# Interface mutations in a minibinder designed against phosphopantetheine adenylyltransferase

The target is phosphopantetheine adenylyltransferase, an enzyme of coenzyme A biosynthesis. Its site combines a largely hydrophobic helical face with neighbouring loops, and the binder is a helical miniprotein of 78 residues. All structures and outcomes described here come from computation, and none is measured.

Target sequence: MNKKIALMPGSFDPVTIGHYDIARRAAEIFDRLYVVAFVNSEKHGRFQAPDRLRLLEAAFADIPNIHCELSDGLLADYAVRHDIGVLVKGARGSVDFDYELSLSLINRAVEPELDTIILPTKQEYLHISSTMVSEMIKYGRDYANYVPSGTLRLLHELTKKK

Starting binder sequence: QKKYKSNSEFLYQLINFLKKFAKEFEKYGFDEGELYIPLSFKLNYEGLTPQQKKIFELLFEAFAKYGPDVLYDLSYFQ

A model of the two together, with the target as the first chain:
Amino acid sequence: MNKKIALMPGSFDPVTIGHYDIARRAAEIFDRLYVVAFVNSEKHGRFQAPDRLRLLEAAFADIPNIHCELSDGLLADYAVRHDIGVLVKGARGSVDFDYELSLSLINRAVEPELDTIILPTKQEYLHISSTMVSEMIKYGRDYANYVPSGTLRLLHELTKKK
Amino acid sequence: QKKYKSNSEFLYQLINFLKKFAKEFEKYGFDEGELYIPLSFKLNYEGLTPQQKKIFELLFEAFAKYGPDVLYDLSYFQ
Repeated sequence: MNKKIALMPGSFDPVTIGHYDIARRAAEIFDRLYVVAFVNSEKHGRFQAPDRLRLLEAAFADIPNIHCELSDGLLADYAVRHDIGVLVKGARGSVDFDYELSLSLINRAVEPELDTIILPTKQEYLHISSTMVSEMIKYGRDYANYVPSGTLRLLHELTKKK
Repeated sequence: QKKYKSNSEFLYQLINFLKKFAKEFEKYGFDEGELYIPLSFKLNYEGLTPQQKKIFELLFEAFAKYGPDVLYDLSYFQ
């Protein structure tokens, strides 16, 4: 599998400035980056899957080697289908790292040619999560510094509709 | 005798069985360690390939250590 092509998977519900930073840094390393919102009907999210994709597309519109998609199924199977050699994950501390290492060992046990890189989250983003952003939206807090700037208009539109 | 077409199919089935047990765990407070023997019997552990045994051990260890979220971060099945 091609080690110059990477996959950054997640729910992206919604995409945050932390996700943007990890994806931007990965796009500087790899020739192509797939940023994929994986659908899970068993897991309830704040945003519907098509809207999560629209937010990803808005977030990464300025980064030409990023491709955004919705998908389902195993991460390892997606990687094989697209000739992707590397998964990209962020870690906010030692607990996140140990967790992501465990997942990487499982994914490699299923697909031995699939590798994982773990990028440390920047200090200023350590407290940012999709859950935090969702709560800020719910209570009318100013979330502008916690999401990619390209998503602001769309997020405003999506959170005004009832 | 159960046979799985691929390692990814086996992982899929293992994830689904653990999701089922996670609901029971949350509801009735099972010790994750107590699930190893029933799960190994359910999946016919002795009949698994060496790689499938490795997948079983790695996923069970991660599930026991981190809880059910690990199952949702490996796959997004319906």

In the starting model, binder Leu11, Ile55, Leu58, Leu59, Val70 and Leu74 cover the helical face formed by target Leu103, Leu105, Ile106, Ala109 and Val110. Binder Tyr66 and Asp73 meet target Tyr99, while Tyr76 in the binder's tail rests on target Phe38, Val39 and Asn40. Each variant is made from and compared with the reference, the best design so far. Mutations always refer to the binder.

## 1. S8L, Y76V and F77N

S8L, Y76V and F77N render the binder about as potent as before in predicted binding, so the starting design remains the reference. Binder Leu8 replaces a hydrogen bond to target Asp77 with packing against target Ala76, Asp77 and Val110. In the binder's tail, Val76 keeps the tyrosine's packing partners but loses its backbone hydrogen bond with target Gly73, while the backbone of Asn77 bonds to target Ser41. These gains and losses may offset one another.

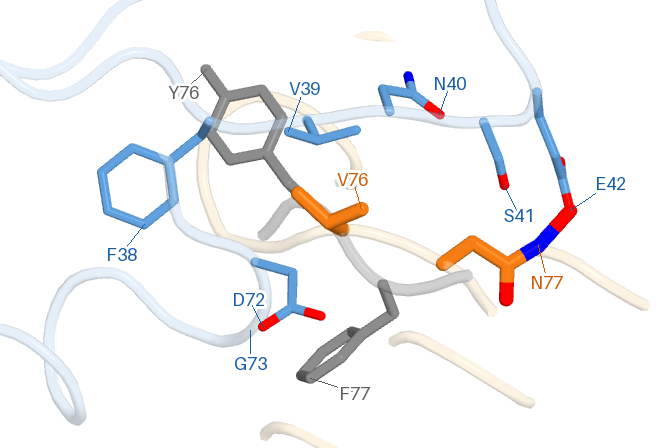
Y76V and F77N beside target Phe38, Val39, Asn40, Ser41 and Gly73, with old side chains in gray, new ones in orange and target residues in blue. These views use one predicted model apiece and draw its polar contacts as dashes; the text counts only contacts that most of the models share.

## 2. N7H and Y72M

Swapping in N7H and Y72M is predicted to leave an equally good binder, and the reference stands. Two marginal binder positions gain packing, His7 against target Val110 and Met72 against target Asn40. Meanwhile, binder Tyr66 loses its hydrogen bond to the backbone of target Asp98, and binder Val70 leaves target Leu103, possibly cancelling any benefit.

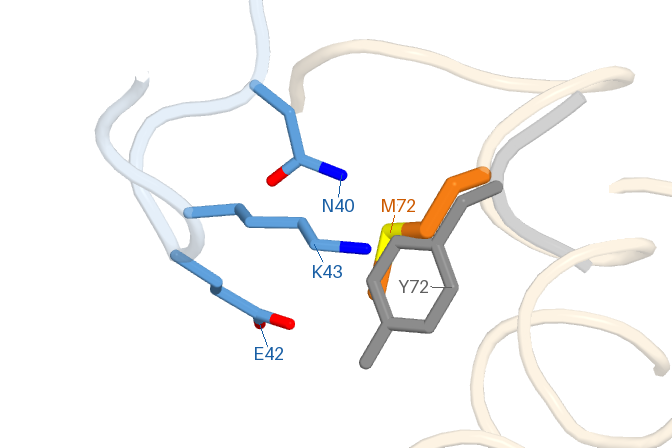
Y72M beside target Asn40, Glu42 and Lys43.

## 3. L11E, Y72F and S75A

Assuming the binder acquires L11E, Y72F and S75A, the complex is expected to be far less stable, and the variant is dropped. Leu11, in the binder's first helix, spans target Leu74, Ile106 and Val110, whereas glutamate only grazes the last of these. Binder Phe72 gains packing on target Asn40 and Glu42, and binder Ala75 loses close contact with target Leu74. Placing a charge against a hydrophobic patch is the likeliest cause, although L11E is not tested alone.

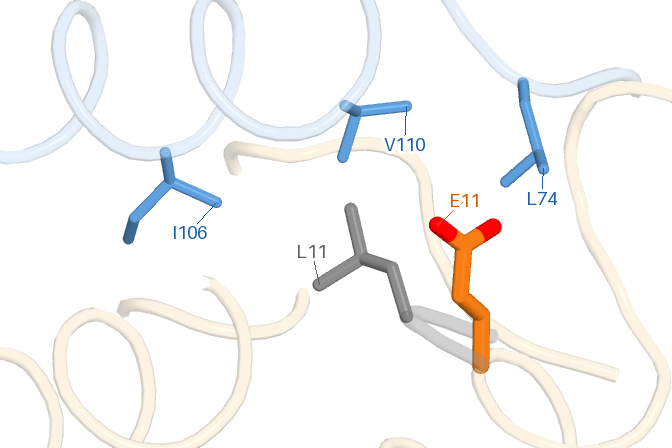
L11E beside target Leu74, Ile106 and Val110.

## 4. L59M and Y72D

For L59M with Y72D, the computed call is no appreciable difference, and neither is kept. Met59, in the binder's third helix, lies against target Ile106 as leucine does, preserving a nonpolar contact. Binder Asp72 forms a salt bridge with target Lys43, but such pairs often return little more than the cost of removing water from their charges.

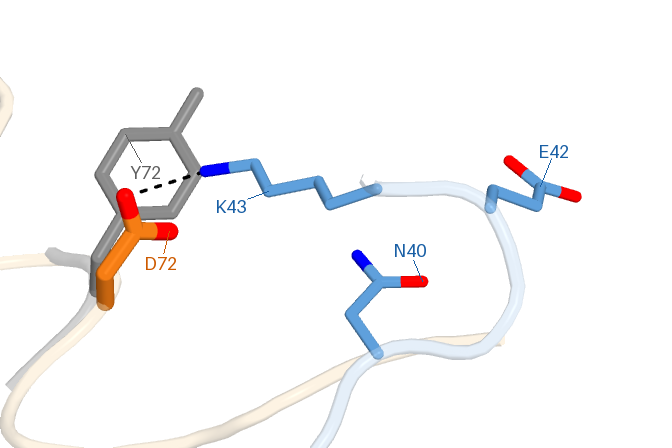
Y72D beside target Asn40, Glu42 and Lys43.

## 5. L11D and I55Y

L11D and I55Y render the binder far less potent in predicted binding and are discarded. In the reference, both binder residues touch target Val110, with Ile55 also covering target Ala109. The variant cannot be placed reliably on the target, so its contacts are unknown. Aspartate may disrupt the hydrophobic patch, tyrosine may be too large, or both may contribute.

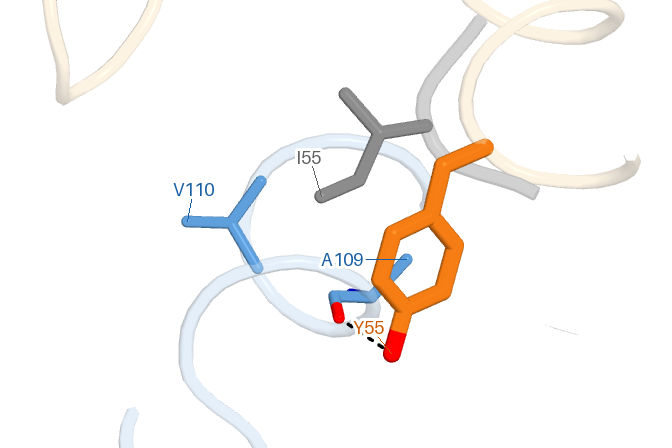
I55Y with target Ala109 and Val110.

## 6. Q1S and S75G

Swapping in Q1S and S75G is predicted to give a stronger binder, which becomes the reference. Binder position 1 has no persistent target contact in either form. Binder Ser75 rests against target Leu74, whereas glycine only brushes target Gly73, Leu74 and Leu75. The contacts at these two positions therefore do not explain the gain. Glycine allows backbone angles unfavorable to other residues and may help the tail settle, but its effect is not separated from that of Q1S.

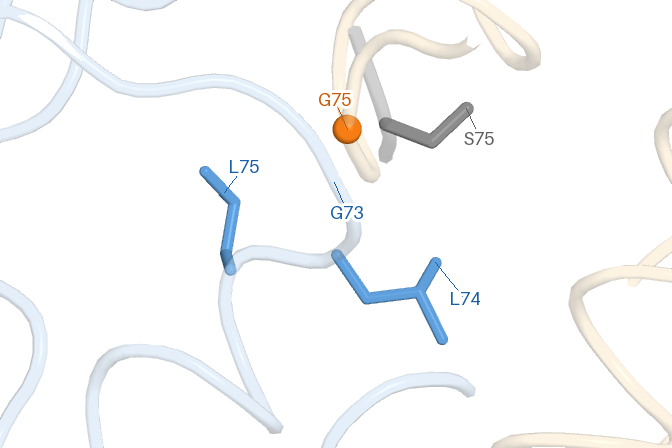
S75G beside target Gly73, Leu74 and Leu75.

## 7. N7W and I55Y

If the binder acquires N7W and I55Y, the modelled complex is far less stable, and the reference is unchanged. Binder Asn7 skims target Ala109 and Val110, and binder Ile55 sits against them. With aromatic rings at both positions, no dependable binding arrangement emerges. This second large loss with I55Y suggests crowding, although tryptophan may add to it.

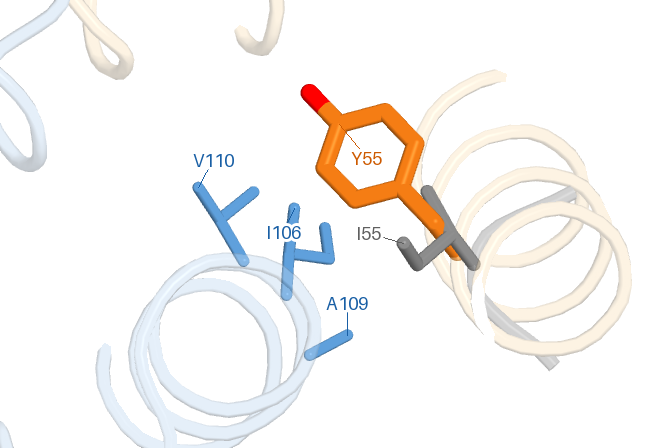
I55Y with target Ile106, Ala109 and Val110.

## 8. N7I and Y66K

For N7I with Y66K, the computed call is far worse, and the pair is rejected. Binder Ile7 remains peripheral. Binder Lys66 still touches target Tyr99, but lacks the aromatic ring and the hydrogen bond to the backbone of target Asp98. Variant 2 loses that bond without a net penalty, so the missing ring, or the accompanying separation of binder Leu11 from target Val110, seems a better explanation.

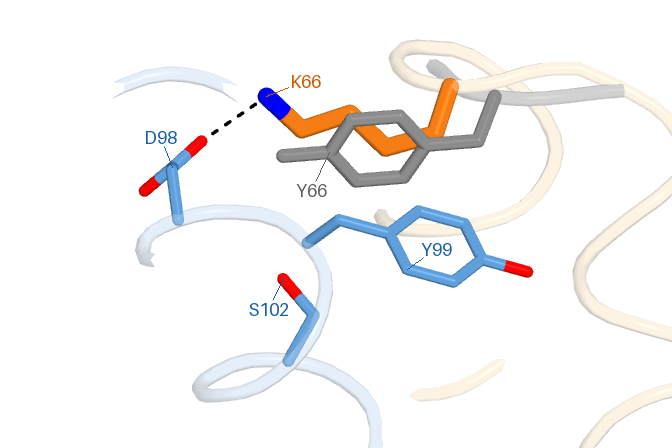
Y66K beside target Asp98, Tyr99 and Ser102.

## 9. N7D and D69Q

N7D and D69Q render the binder neither clearly more nor less potent in the prediction and are not retained. Binder Asp7 stays at the interface edge. In the current reference, binder Asp69 forms a salt bridge with target Lys43; glutamine instead bonds through its backbone to target Tyr99. The salt bridge thus appears replaceable.

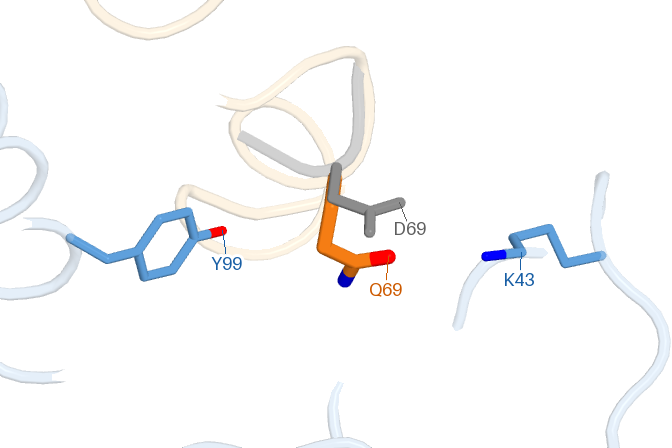
D69Q beside target Lys43 and Tyr99.

## 10. I55V and D69H

Swapping in I55V and D69H is expected to leave a much weaker binder, so the reference stands. Binder Val55 still contacts target Ala109 and Val110, with one carbon fewer to bury. Binder His69 exchanges the salt bridge to target Lys43 for packing on target Tyr99. The binder's tail also loosens, with Tyr76 leaving target Phe38 and Phe77 leaving target Gly73. Either mutation could be responsible.

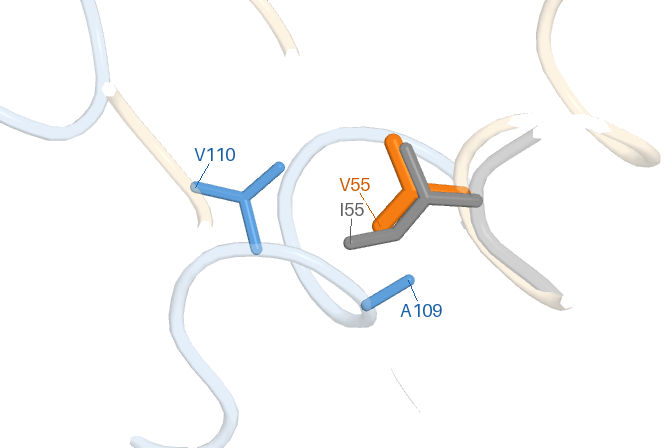
I55V beside target Ala109 and Val110.

## 11. F25A, E26K and P68V

Assuming the binder acquires F25A, E26K and P68V, the complex is predicted to be more stable, and all three join Q1S and S75G in the reference. None of these positions contacts the target consistently, before or after, and binder Tyr66 loses its hydrogen bond to target Asp98. The benefit is presumably indirect. Replacing proline in the binder's fourth helix, or changing packing and charge in its first, may alter how the fold presents its interface.

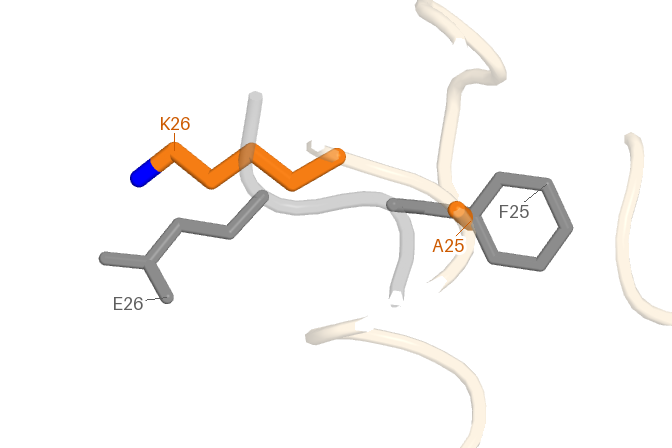
F25A and E26K, with no target residue near enough to be drawn.

## 12. N7K, D73G and Y76F

For N7K, D73G and Y76F, the computed call is worse, and none is kept. Binder Asp73 packs against and hydrogen-bonds to target Tyr99, and glycine gives up both interactions. Binder Phe76 preserves the tyrosine's contacts, while binder Lys7 adds a hydrogen bond to the backbone of target Val110. The loss at target Tyr99 is the most visible defect, but this combination cannot establish it as the cause.

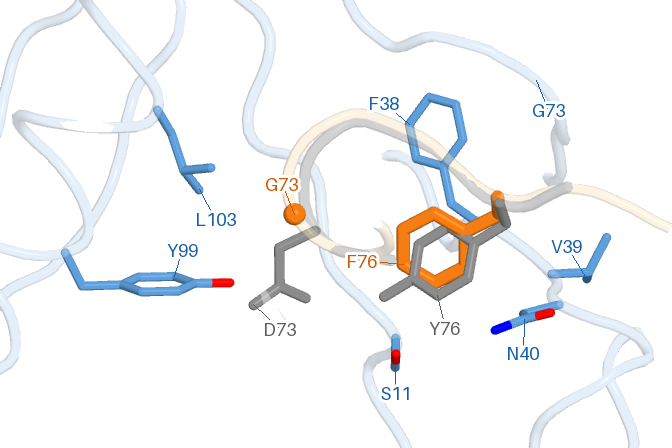
Y76F and D73G beside target Phe38, Val39, Asn40, Gly73, Tyr99 and Leu103.

## 13. Y66A, D73L and Y76W

Y66A, D73L and Y76W render the binder far less potent in predicted binding and are discarded. Binder Ala66 no longer reaches target Tyr99, binder Leu73 scarcely does, and the backbone of binder Asp69 loses its bond to the same residue. Binder Trp76, despite its size, finds no lasting contact in place of those with target Phe38, Val39 and Asn40. Weakening two regions at once plausibly explains the large loss.

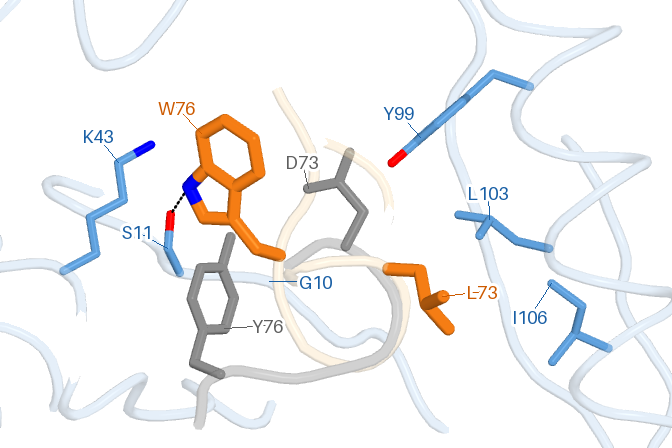
Y76W and D73L near target Gly10, Ser11, Lys43, Tyr99 and Leu103, with the old binder superposed on the new pose.

## 14. S8A and Y12R

Swapping in S8A and Y12R leaves a roughly equivalent binder by prediction, and the reference is unchanged. Binder Ala8 cannot form the serine's hydrogen bond to target Asp77. One helical turn away, binder Arg12 makes a salt bridge with that aspartate and lies against target Leu74, so one polar contact may substitute for the other.

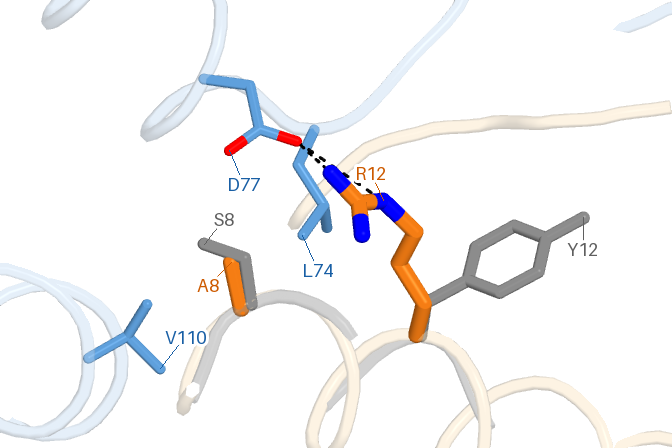
S8A and Y12R beside target Leu74, Asp77 and Val110.

## 15. A62K and L74F

If the binder acquires A62K and L74F, the complex is expected to be far less stable, and the variant is dropped. Binder Lys62 presses against target Ser102, which alanine only approaches. Binder Phe74 keeps contact with target Leu103 and Ile106 and reaches Asn107, but loses the leucine's backbone hydrogen bond with target Leu75. The binder shifts and sheds other contacts with target Tyr99, Leu103 and Phe38, suggesting too little room for one or both larger side chains.

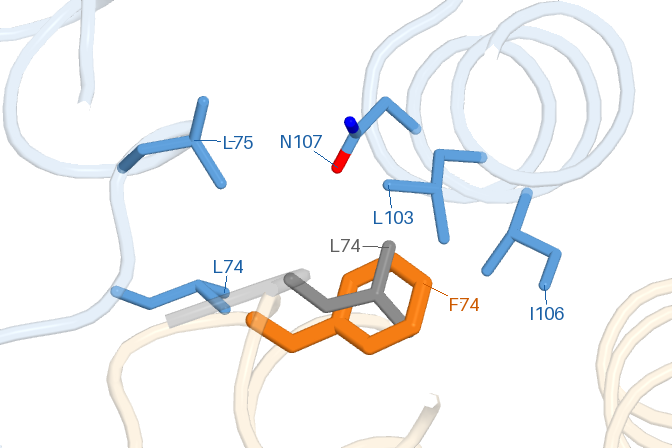
Binder L74F beside target Leu74, Leu75, Leu103, Ile106 and Asn107.

## 16. I55V, G75L and Q78S

For I55V, G75L and Q78S, the computed call is worse, so the reference stands. Binder Val55 retains its contacts with target Ala109 and Val110, and binder Ser78 gives up only marginal ones. Binder Leu75 gains packing on target Leu74, but binder Phe77 loses its own on target Gly73 and Leu74. The new leucine may displace the phenylalanine, although I55V, now present in two losses, is also suspect.

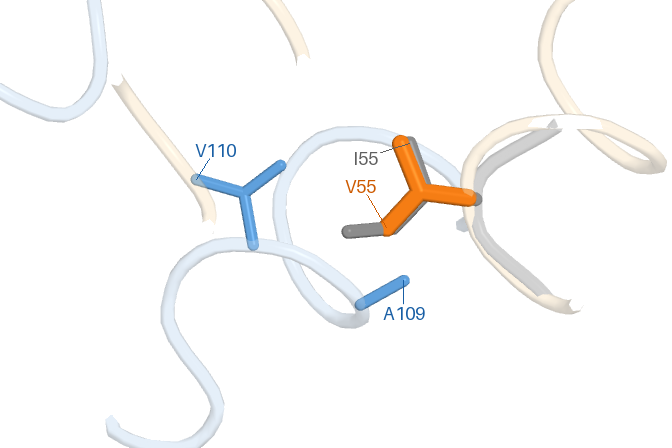
I55V beside target Ala109 and Val110.

## 17. Q52E, D73G and F77S

Q52E, D73G and F77S leave predicted potency about unchanged and are not carried forward. Binder position 52 makes no sustained contact, while binder Ser77 trades packing for a hydrogen bond to the backbone of target Gly73. D73G again removes interactions with target Tyr99, and binder Tyr76 loses its packing on target Phe38, Val39 and Asn40. These contacts appear dispensable or compensated here, which cautions against blaming variant 12 on D73G alone.

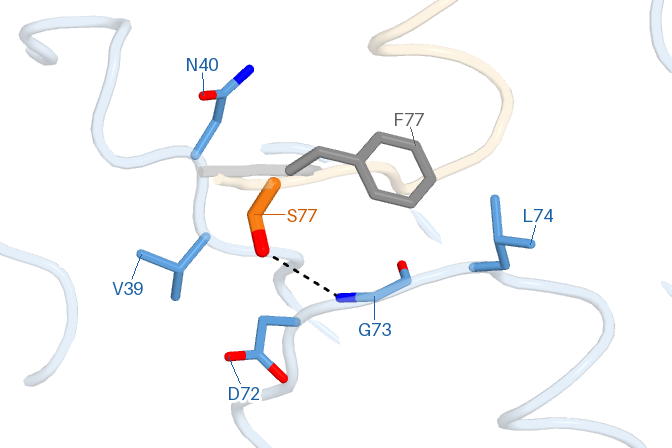
F77S beside target Val39, Asn40, Asp72, Gly73 and Leu74.

## Final design and interface preferences

The best design overall is variant 11, carrying Q1S, F25A, E26K, P68V and S75G. It is predicted to bind better than the starting design, and its interface is modelled with confidence.

Final binder sequence: SKKYKSNSEFLYQLINFLKKFAKEAKKYGFDEGELYIPLSFKLNYEGLTPQQKKIFELLFEAFAKYGVDVLYDLGYFQ

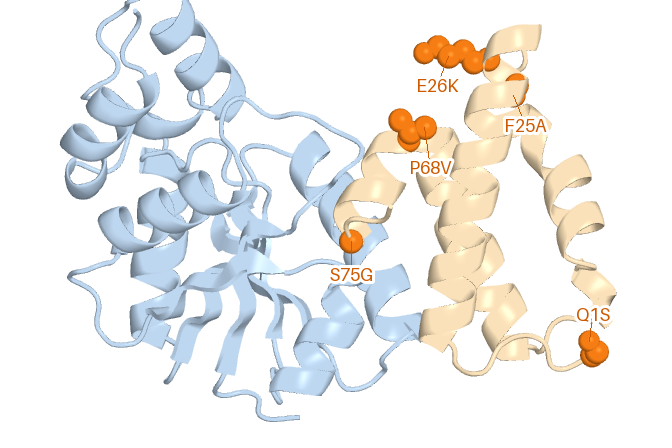
The final complex, with the target in pale blue, the binder in pale orange and side chains that differ from the start as orange spheres.

The predictions favor a closely fitted aliphatic surface against the target helix from Leu103 to Val110, supplied by binder Leu11, Ile55, Leu58, Leu59, Val70 and Leu74. They also favor an aromatic residue at binder position 66 beside target Tyr99. Backbone hydrogen bonds from binder Leu74 and Tyr76 to target Leu75 and Gly73 accompany this core, and the best design has glycine at the binder position between them. Binder positions 7, 8, 72 and 77 tolerate varied side chains, and added salt bridges at the edge bring no clear net gain.

Because every variant combines mutations, the cautions are inferences. The predictions argue against an acidic residue at binder position 11, tyrosine or valine at 55, loss of the ring at 66, and added bulk at 62 and 74 together. They favor preserving the hydrophobic core while adjusting the tail and the supporting fold.